Our target is a tail terminator from Micrococcales, or possibly just one domain of that protein.

Here is its sequence: MGFTSDLLTGLAEHLTGAGIGLTWRPTGLYTADETGILLQTVPTTPDRVVVLTPYPVTAGARSDVVQGVQVRCRAAPGSPTPVLDLDDAIYAVLHGAENLRLGTVVVAHIWRSSATPLGPDQNRRHETSSNYYLTTAHPSAHVTD

The site we care about centers on a short strand of the target, Thr27 through Tyr30. A loop carrying Trp24, Arg25 and Pro26 leads into it, and a loop with Thr31, Ala32 and Asp33 leads out. The site also takes in a second strand, Ile37 through Leu39, the loop residues Pro43, Thr45 and Pro46, and the start of the chain, with Met1, Gly2 and the helical Thr4 and Ser5.

We begin with this minibinder of 82 residues: GRSLRPDMPVYFVLEGNMIDLSKYYSRMTPEEFEELVEELMEIGAEVREEIAGLSEEEAQAVLEEAIERVKAIARERLEAQQ

In silico complex, binder last:
């Protein structure tokens, strides 16, 4: 597995295990009554999703790399409150986490760098976009052990 | 949610990519749909093995092709049963 794929999968598994109503399955079925975690693409349906998108923040440190992950949340049509509550629940799990193993990747620290309520889309579904920085350690080609 | 109902919207996820299967689910018997899902799960396992050693760009190309393959299989199975 590549570094980014392992990190995102581990993050999805971590969020699923946190008991905040999210489900990650690498392969399988989701129903419309679940809030699924997906990677990169925000789908037209179902209404309730959490989408994880990686982005580069820092490269070049031998042992430490800061990986950006955007967490985009969407809730069912209507009130803005459910998506804000979901975003807050994710924040409570991730922000300030230390020495976390996400898949094969060790993450020394997670902090939220920004959070933006995006308002409703054309189908009255409210969204948020929150960006997290994950300080990671992974071996470079010239470092062993 | 572990139970499936005949008219429930359902989606197949392949490596974080979503495919809407609702129209096939509503038009197949439960047994026929279960067989479809079993085949799709096998494809998912193959894709996971194939992309394990690929660059992000190469893995994305494999995933895009696999998504189209999944859609084609679902369509073919539905047509065979009509």
């Amino acid at each position: 597995m590549g570094f980014t794929s392992d990190l995102l999968t581990g993050l999805a598994e971590h969020l699923t295990g946190a008991g905040i109503g999210l489900t990650w399955r690498p392969t399988g079925l989701y129903t419309a009554d679940e809030t699924g975690i997906l990677l990169q693409t925000v789908p037209t349906t179902p209404d309730r999703v959490v989408v994880l998108t990686p982005y580069p923040v820092t490269a070049g440190a031998r042992s430490d790399v800061v990986q950006g992950v955007q967490v985009r949340c969407r809730a069912a049509p209507g009130s803005p409150t459910p998506v804000l509550d979901l975003d807050d629940a994710i924040y409570a799990v991730l922000h300030g986490a230390e020495n976390l193993r996400l898949g094969t990747v060790v993450v020394a620290h997670i902090w939220r760098s920004s959070a933006t309520p995006l308002g409703p889309d054309q189908n009255r579904r409210h969204e948020t976009s929150s960006n997290y920085y994950l300080t990671t350690a992974h071996p470079s080609a010239h470092v062993t052990d | 949610g572990r139970s499936l109902r005949p008219d429930m919207p359902v989606y197949f996820v392949l490596e974080g990519n979503m495919i809407d299967l609702s129209k096939y689910y509503s038009r197949m018997t439960p047994e026929e749909f279960e067989e479809l899902v079993e085949e799709l799960m096998e494809i998912g396992a193959e894709v996971r093995e194939e992309i394990a050693g690929l660059s992000e760009e190469e893995a994305q190309a494999v995933l895009e092709e696999a998504i189209e393959r999944v859609k084609a299989i679902a369509r073919e199975r539905l047509e065979a049963q009509q």

Every structure and every effect on binding you will hear about is a model's prediction, presumably a reasonable guess, and none is measured. A script picks the substitutions, and we compare each mutant with the parent, meaning the best design so far. The model cannot place the starting design on the target with confidence, so at the outset we have no contacts we can trust.

Let's start with Asp20→Leu, which trades a charge for a greasy side chain in the binder's second strand. The aspartate has no known partner. The mutant is inferior by the score, and we drop it. Its placement is still uncertain, so we cannot trace the loss to any contact.

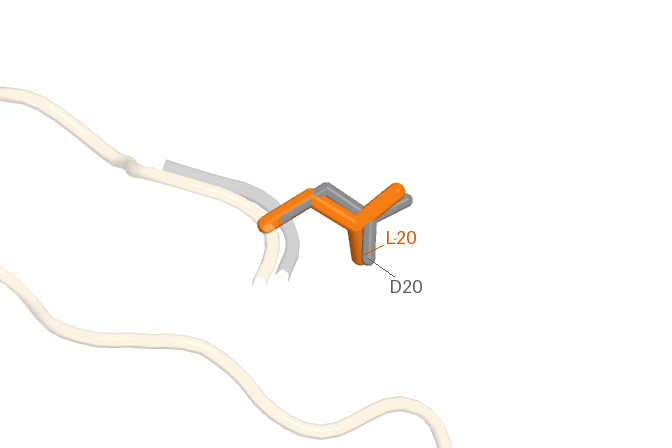
Asp20→Leu, with the old binder superimposed on the new pose, the old side chain gray and the new one orange; target residues are blue in these close-ups, but none is near enough to appear here. The close-ups each come from a single predicted structure, whose polar contacts are dashed; the text follows the consensus of the predictions, so the two can differ.

Now Leu14→Lys, in the binder's first strand, where the leucine likewise has no assignable contact. Computed binding goes down, and the binder remains unsettled. Lysine may be a poor replacement for a hydrophobic strand residue, but that is only general chemistry talking.

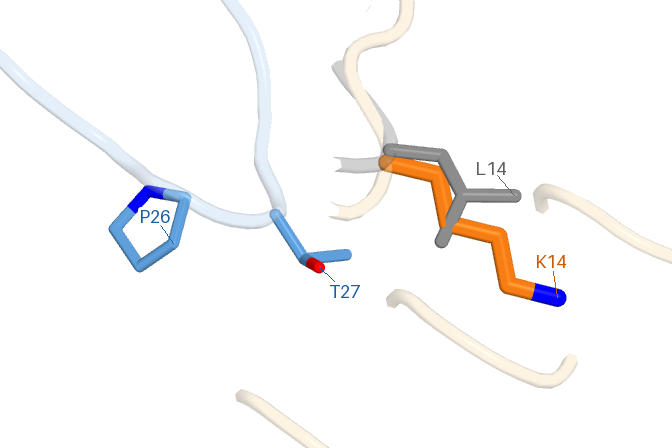
Leu14→Lys, shown with the target's Pro26 and Thr27.

The next mutant combines Phe12→His in the first strand with Ala52→Leu in the second helix. We cannot say what either original residue touches. The calculation disfavors the pair. No dependable pose emerges, and we cannot divide the blame between the more polar ring and the added bulk.

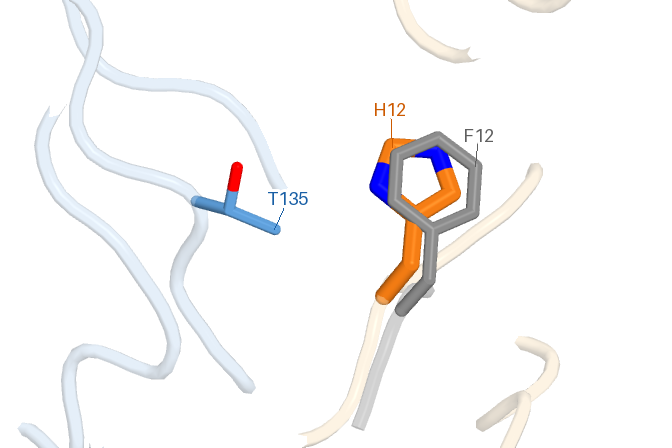
Phe12→His near the target's Thr135, with the old binder superimposed on the new pose.

Over in the binder's third helix, we make Ala61→Glu and Arg69→Glu together, again from residues without known partners. Computed binding stays about level, so we keep the parent. Neither glutamate holds a lasting contact with the target, which may be why such a shift in charge matters so little.

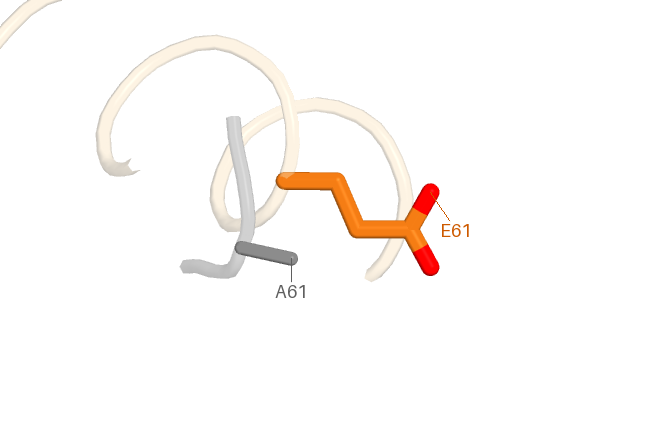
Ala61→Glu, with no target residue close enough to show.

Back in the first strand, Val13→Ile adds one carbon to a branched side chain whose contacts are undefined. By the score, this mutant is inferior. The model still cannot seat the binder, and so offers no structural explanation.

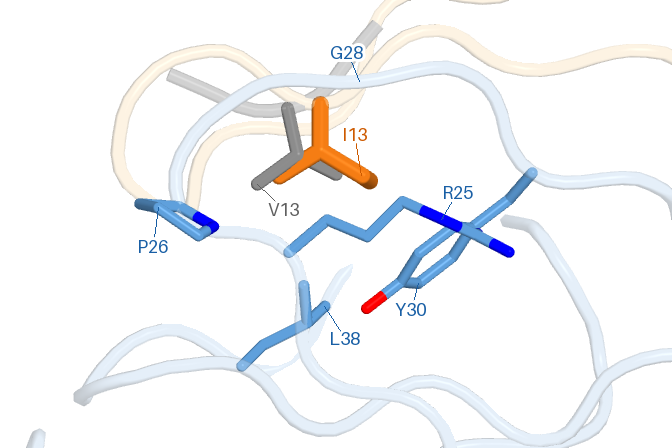
Val13→Ile among the target's Arg25, Pro26, Gly28, Tyr30 and Leu38.

What about Glu56→Asn, which shortens and neutralizes a residue of the third helix? The glutamate has no established partner in this parent. The calculation is essentially indifferent, and the parent stays. With the pose still in doubt, we learn little about the position.

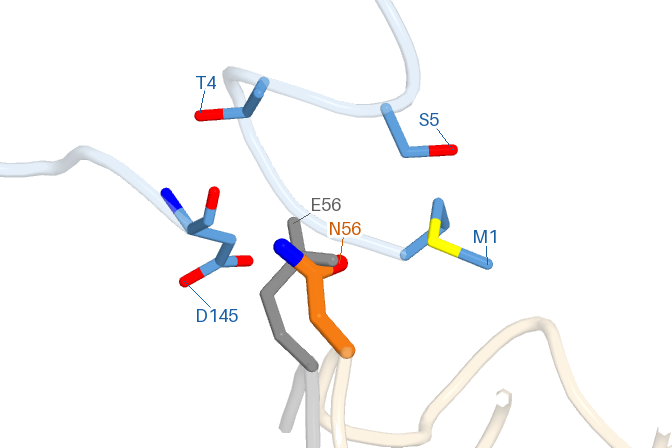
Glu56→Asn, with the target's Met1, Thr4, Ser5 and Asp145.

Then come Val10→Ile, in the loop just before the first strand, and Phe33→Ile, in the second helix. Neither old side chain can be tied to the target. Computed binding falls. Both positions remain hydrophobic, so shape could be the issue, but the docking is too uncertain to tell, and either substitution could be responsible.

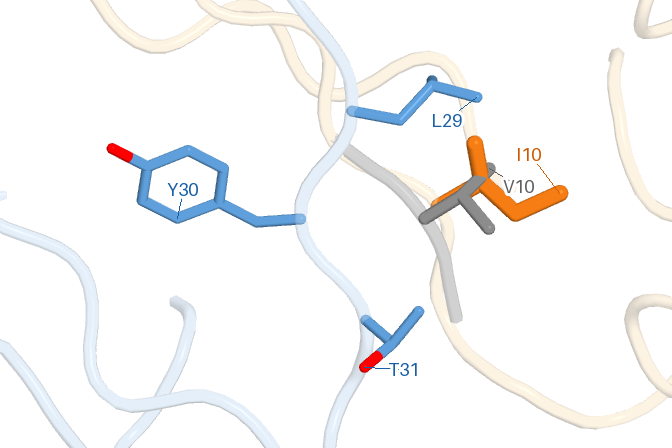
Val10→Ile beside the target's Leu29, Tyr30 and Thr31.

Met41→Ile puts a stiffer, branched side chain in the second helix, in place of a flexible one with no known contacts. It is disfavored by the calculation. Once again there is no reliable pose. Isoleucine generally suits a helix less well than methionine does, which might contribute.

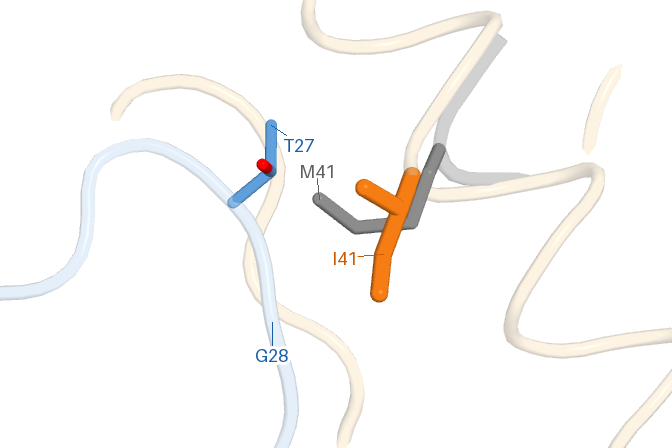
Met41→Ile, shown with the target's Thr27 and Gly28.

In the binder's first helix, Tyr25→His exchanges one ring for a smaller one, and the tyrosine has no identifiable partner. Computed binding goes up sharply, and this mutant becomes the parent. Notice that His25 makes no lasting contact with the target, so contacts do not explain the gain. It may act indirectly, through the binder's own fold. From here on, though, we have an interface to read.

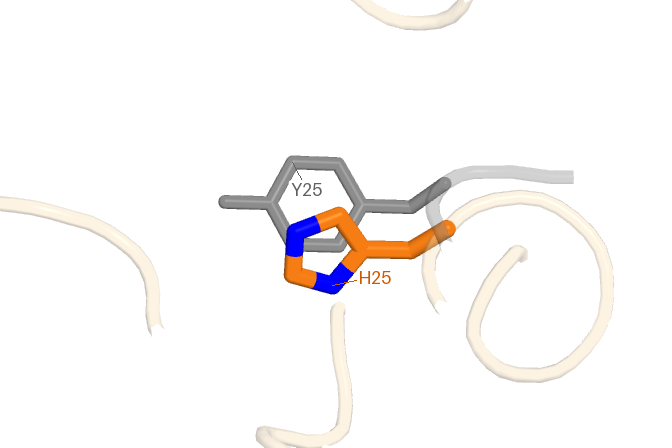
Tyr25→His, with no target residue near enough to be drawn.

On that parent we try Met8→Glu, in the loop ahead of the first strand, where the methionine rests against the target's Thr31. The mutant is far superior by the score, and we carry it forward. Glu8 still leans on Thr31, but it also sits near the target's Asp33, a like charge. Elsewhere, the binder's Glu56 comes to lie against the target's Gly2, while the binder's Pro9 loses its packing and its backbone hydrogen bond with Ala32. The local chemistry hardly accounts for so large a gain; perhaps the whole binder sits a little differently.

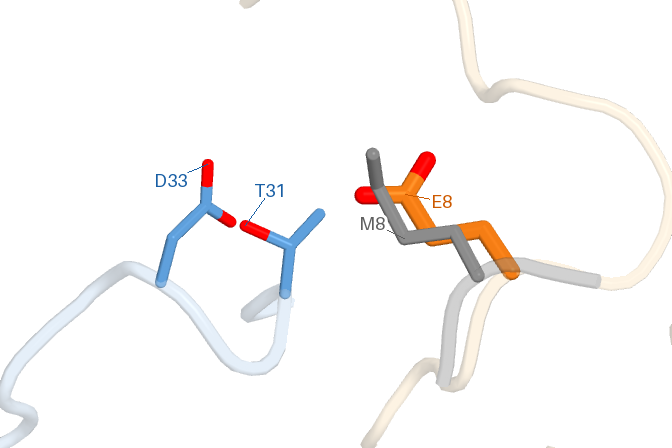
Met8→Glu, with the target's Thr31 and Asp33.

Next we pair Glu8→Gln with Val13→Ile. Glu8, as we just saw, touches Thr31 close to Asp33. Val13 nestles against the target's Arg25, Gly28 and Tyr30, and its backbone hydrogen-bonds to that of Gly28. The calculation strongly disfavors this mutant. Gln8 keeps Thr31 and gains a hydrogen bond to Asp33, which looks attractive on paper. Ile13 retains the backbone bond and Tyr30 but no longer presses on Arg25 or Gly28, and the binder's Glu56 loses its packing against Gly2 and a hydrogen bond to Ser5. A poorly fitting isoleucine would agree with its earlier result, but that was in another parent, so we cannot separate the two substitutions here.

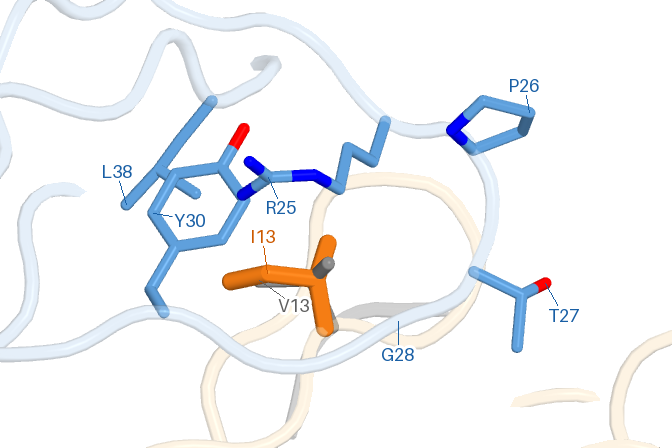
Val13→Ile, surrounded by the target's Arg25, Pro26, Thr27, Gly28, Tyr30 and Leu38.

Arg2→Asp reverses a charge near the start of the binder. The arginine lies against the target's Thr31, hydrogen-bonds to it, and forms a salt bridge with Asp33. Computed binding drops steeply. Asp2 finds no steady partner, and the losses spread: the binder's Val13 comes away from Arg25 and Gly28, and its Glu56 loses the bond to Ser5. A short, negative side chain cannot replace a long, positive one opposite Asp33, and the arginine probably helps hold the whole binder in position.

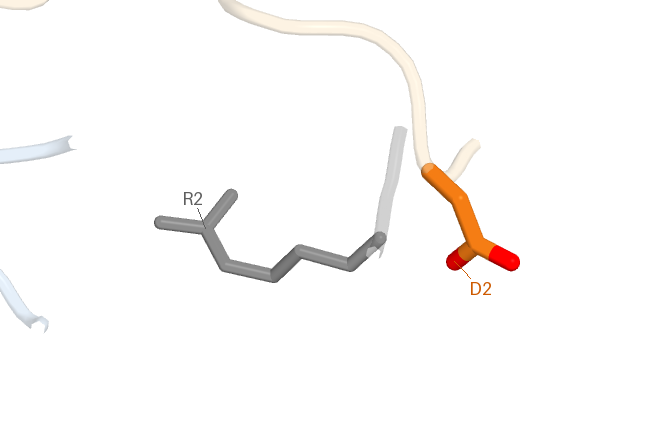
Arg2→Asp, with the old binder superimposed on the new pose and no target residue close enough to show.

Now consider Pro9→Met. This loop proline only grazes the target's Tyr30, Thr31 and Ala32. The score rates the mutant inferior. Methionine brushes the same residues just as lightly, and although the binder's Arg5 picks up a salt bridge with Asp33, that evidently does not compensate. My guess is that proline's value lies in stiffening the loop.

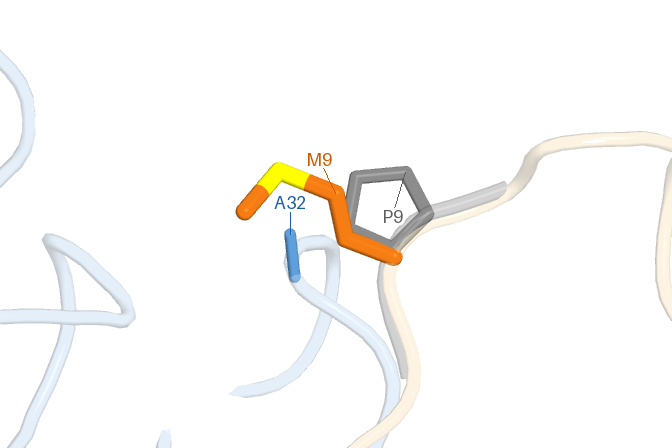
Pro9→Met next to the target's Ala32.

With Val13→Asn, we put a small amide where the valine contacts Arg25, Gly28 and Tyr30. This is disfavored by the calculation. Asn13 keeps the backbone bond to Gly28 and the contact with Tyr30, and it hydrogen-bonds to the backbone of Arg25. The binder's Arg5 also pairs with Asp33, and its Glu15 bonds to Thr27. But the binder's Val10 leaves Leu29, its Tyr11 leaves Thr31, and its Gly16 loses a backbone bond to Leu39. The new polar contacts seem to come at the expense of the fit on either side of position 13.

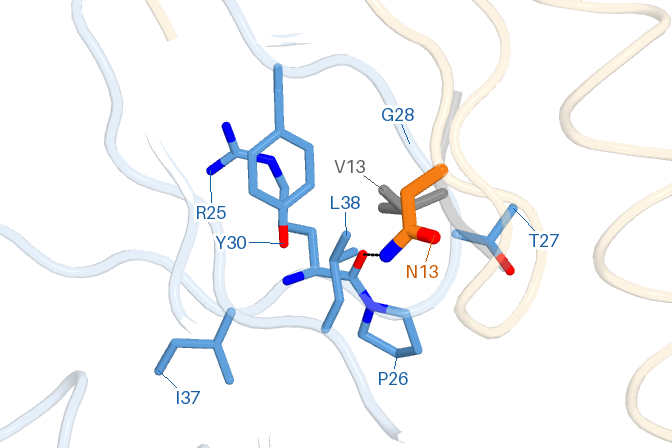
Val13→Asn amid the target's Arg25, Pro26, Thr27, Gly28, Tyr30, Ile37 and Leu38.

Another mutant joins Val13→Gln to Glu56→Asp. The valine has the contacts we just reviewed, while the glutamate lies against the target's Gly2 and hydrogen-bonds to its backbone and to Ser5. Computed binding goes up, and we adopt both substitutions. Gln13 contacts Trp24, Pro26, Tyr30 and Leu38, hydrogen-bonds to Tyr30 and to the backbones of Arg25 and Ile37, and preserves the backbone bond to Gly28. Asp56 does what the glutamate did, and the binder's Met41 slips off Gly28. Glutamine may have both the reach that asparagine lacks and the polar tip that valine and isoleucine lack. Still, the aspartate arrives with it, so the credit belongs to the pair.

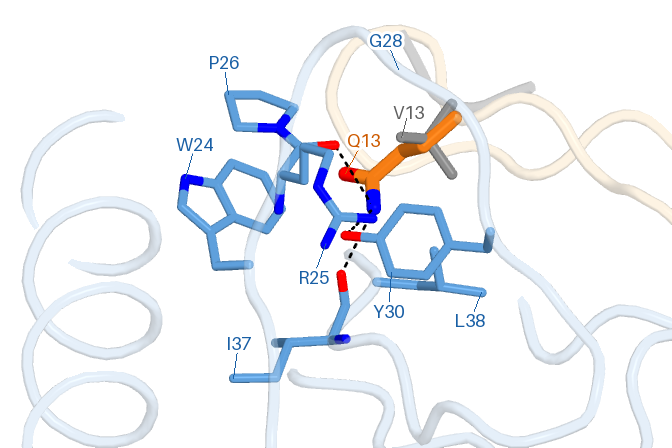
Val13→Gln, with the target's Trp24, Arg25, Pro26, Gly28, Tyr30, Ile37 and Leu38.

We turn to Ala52→Arg in the second helix, where the alanine's backbone hydrogen-bonds to that of the target's Met1. The score is about unchanged, and we retain the parent. Arg52 merely skims Met1 and the backbone bond is gone, which suggests that this contact carries little weight.

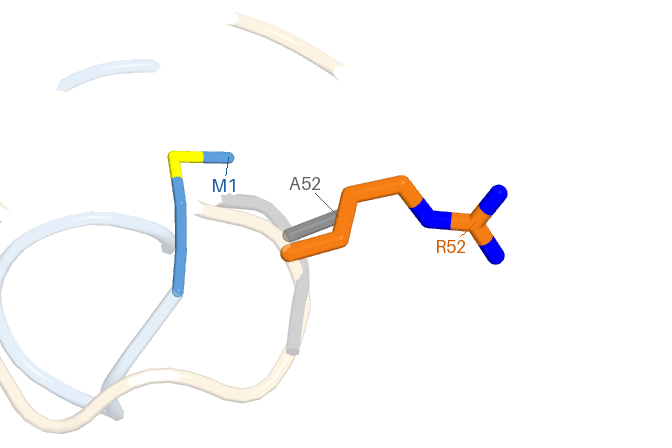
Ala52→Arg beside the target's Met1.

So the best design carries Met8→Glu, Val13→Gln, Tyr25→His and Glu56→Asp. It is far superior to the starting design by the score, and the model is confident about its interface.

Its sequence is: GRSLRPDEPVYFQLEGNMIDLSKYHSRMTPEEFEELVEELMEIGAEVREEIAGLSDEEAQAVLEEAIERVKAIARERLEAQQ

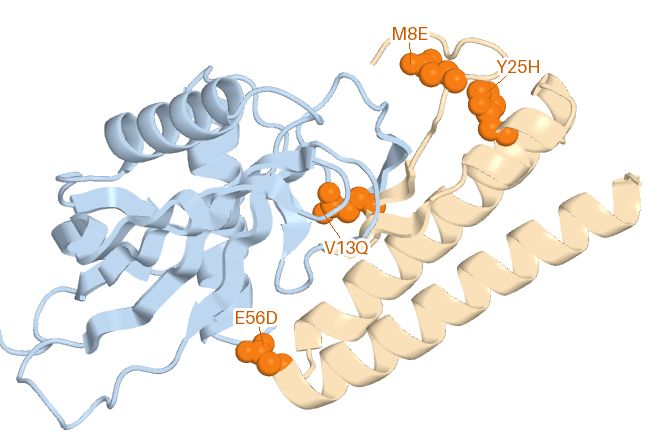
The whole final complex, with the target pale blue, the binder pale orange, and the side chains that differ from the start as orange spheres.

What does this target want, according to the predictions? They favor a binder strand laid along the target's own, with backbone hydrogen bonds from the binder's Tyr11 to Tyr30, Gln13 to Gly28 and Glu15 to Pro26, and a further one from Gly16 to Leu39. Around that spine, the model uses mostly nonpolar side chains. The binder's Val10, Phe12 and Val37 cover Leu29, its Met41 meets Thr27, and its Tyr11 and Met18 spread over Tyr30 and Pro46. The binder's Arg48 rests on Pro26, and its Asp20 hydrogen-bonds to Thr45.

The predictions also favor a long, neutral amide at binder position 13, at least alongside Asp56, whose acidic side chain sits by the target's Gly2 and Ser5. They favor a long, positive side chain at position 2, facing Asp33, and proline at position 9. His25 and Glu8 bring large computed gains too, for reasons the contacts leave open.

They argue against an acid at position 2, isoleucine or asparagine at 13, and methionine at 9, and more tentatively against Lys14, Leu20 and Ile41, all tested before the pose settles. And they warn against prizing a new hydrogen bond or salt bridge on its own, since several mutants gain one while computed binding goes down.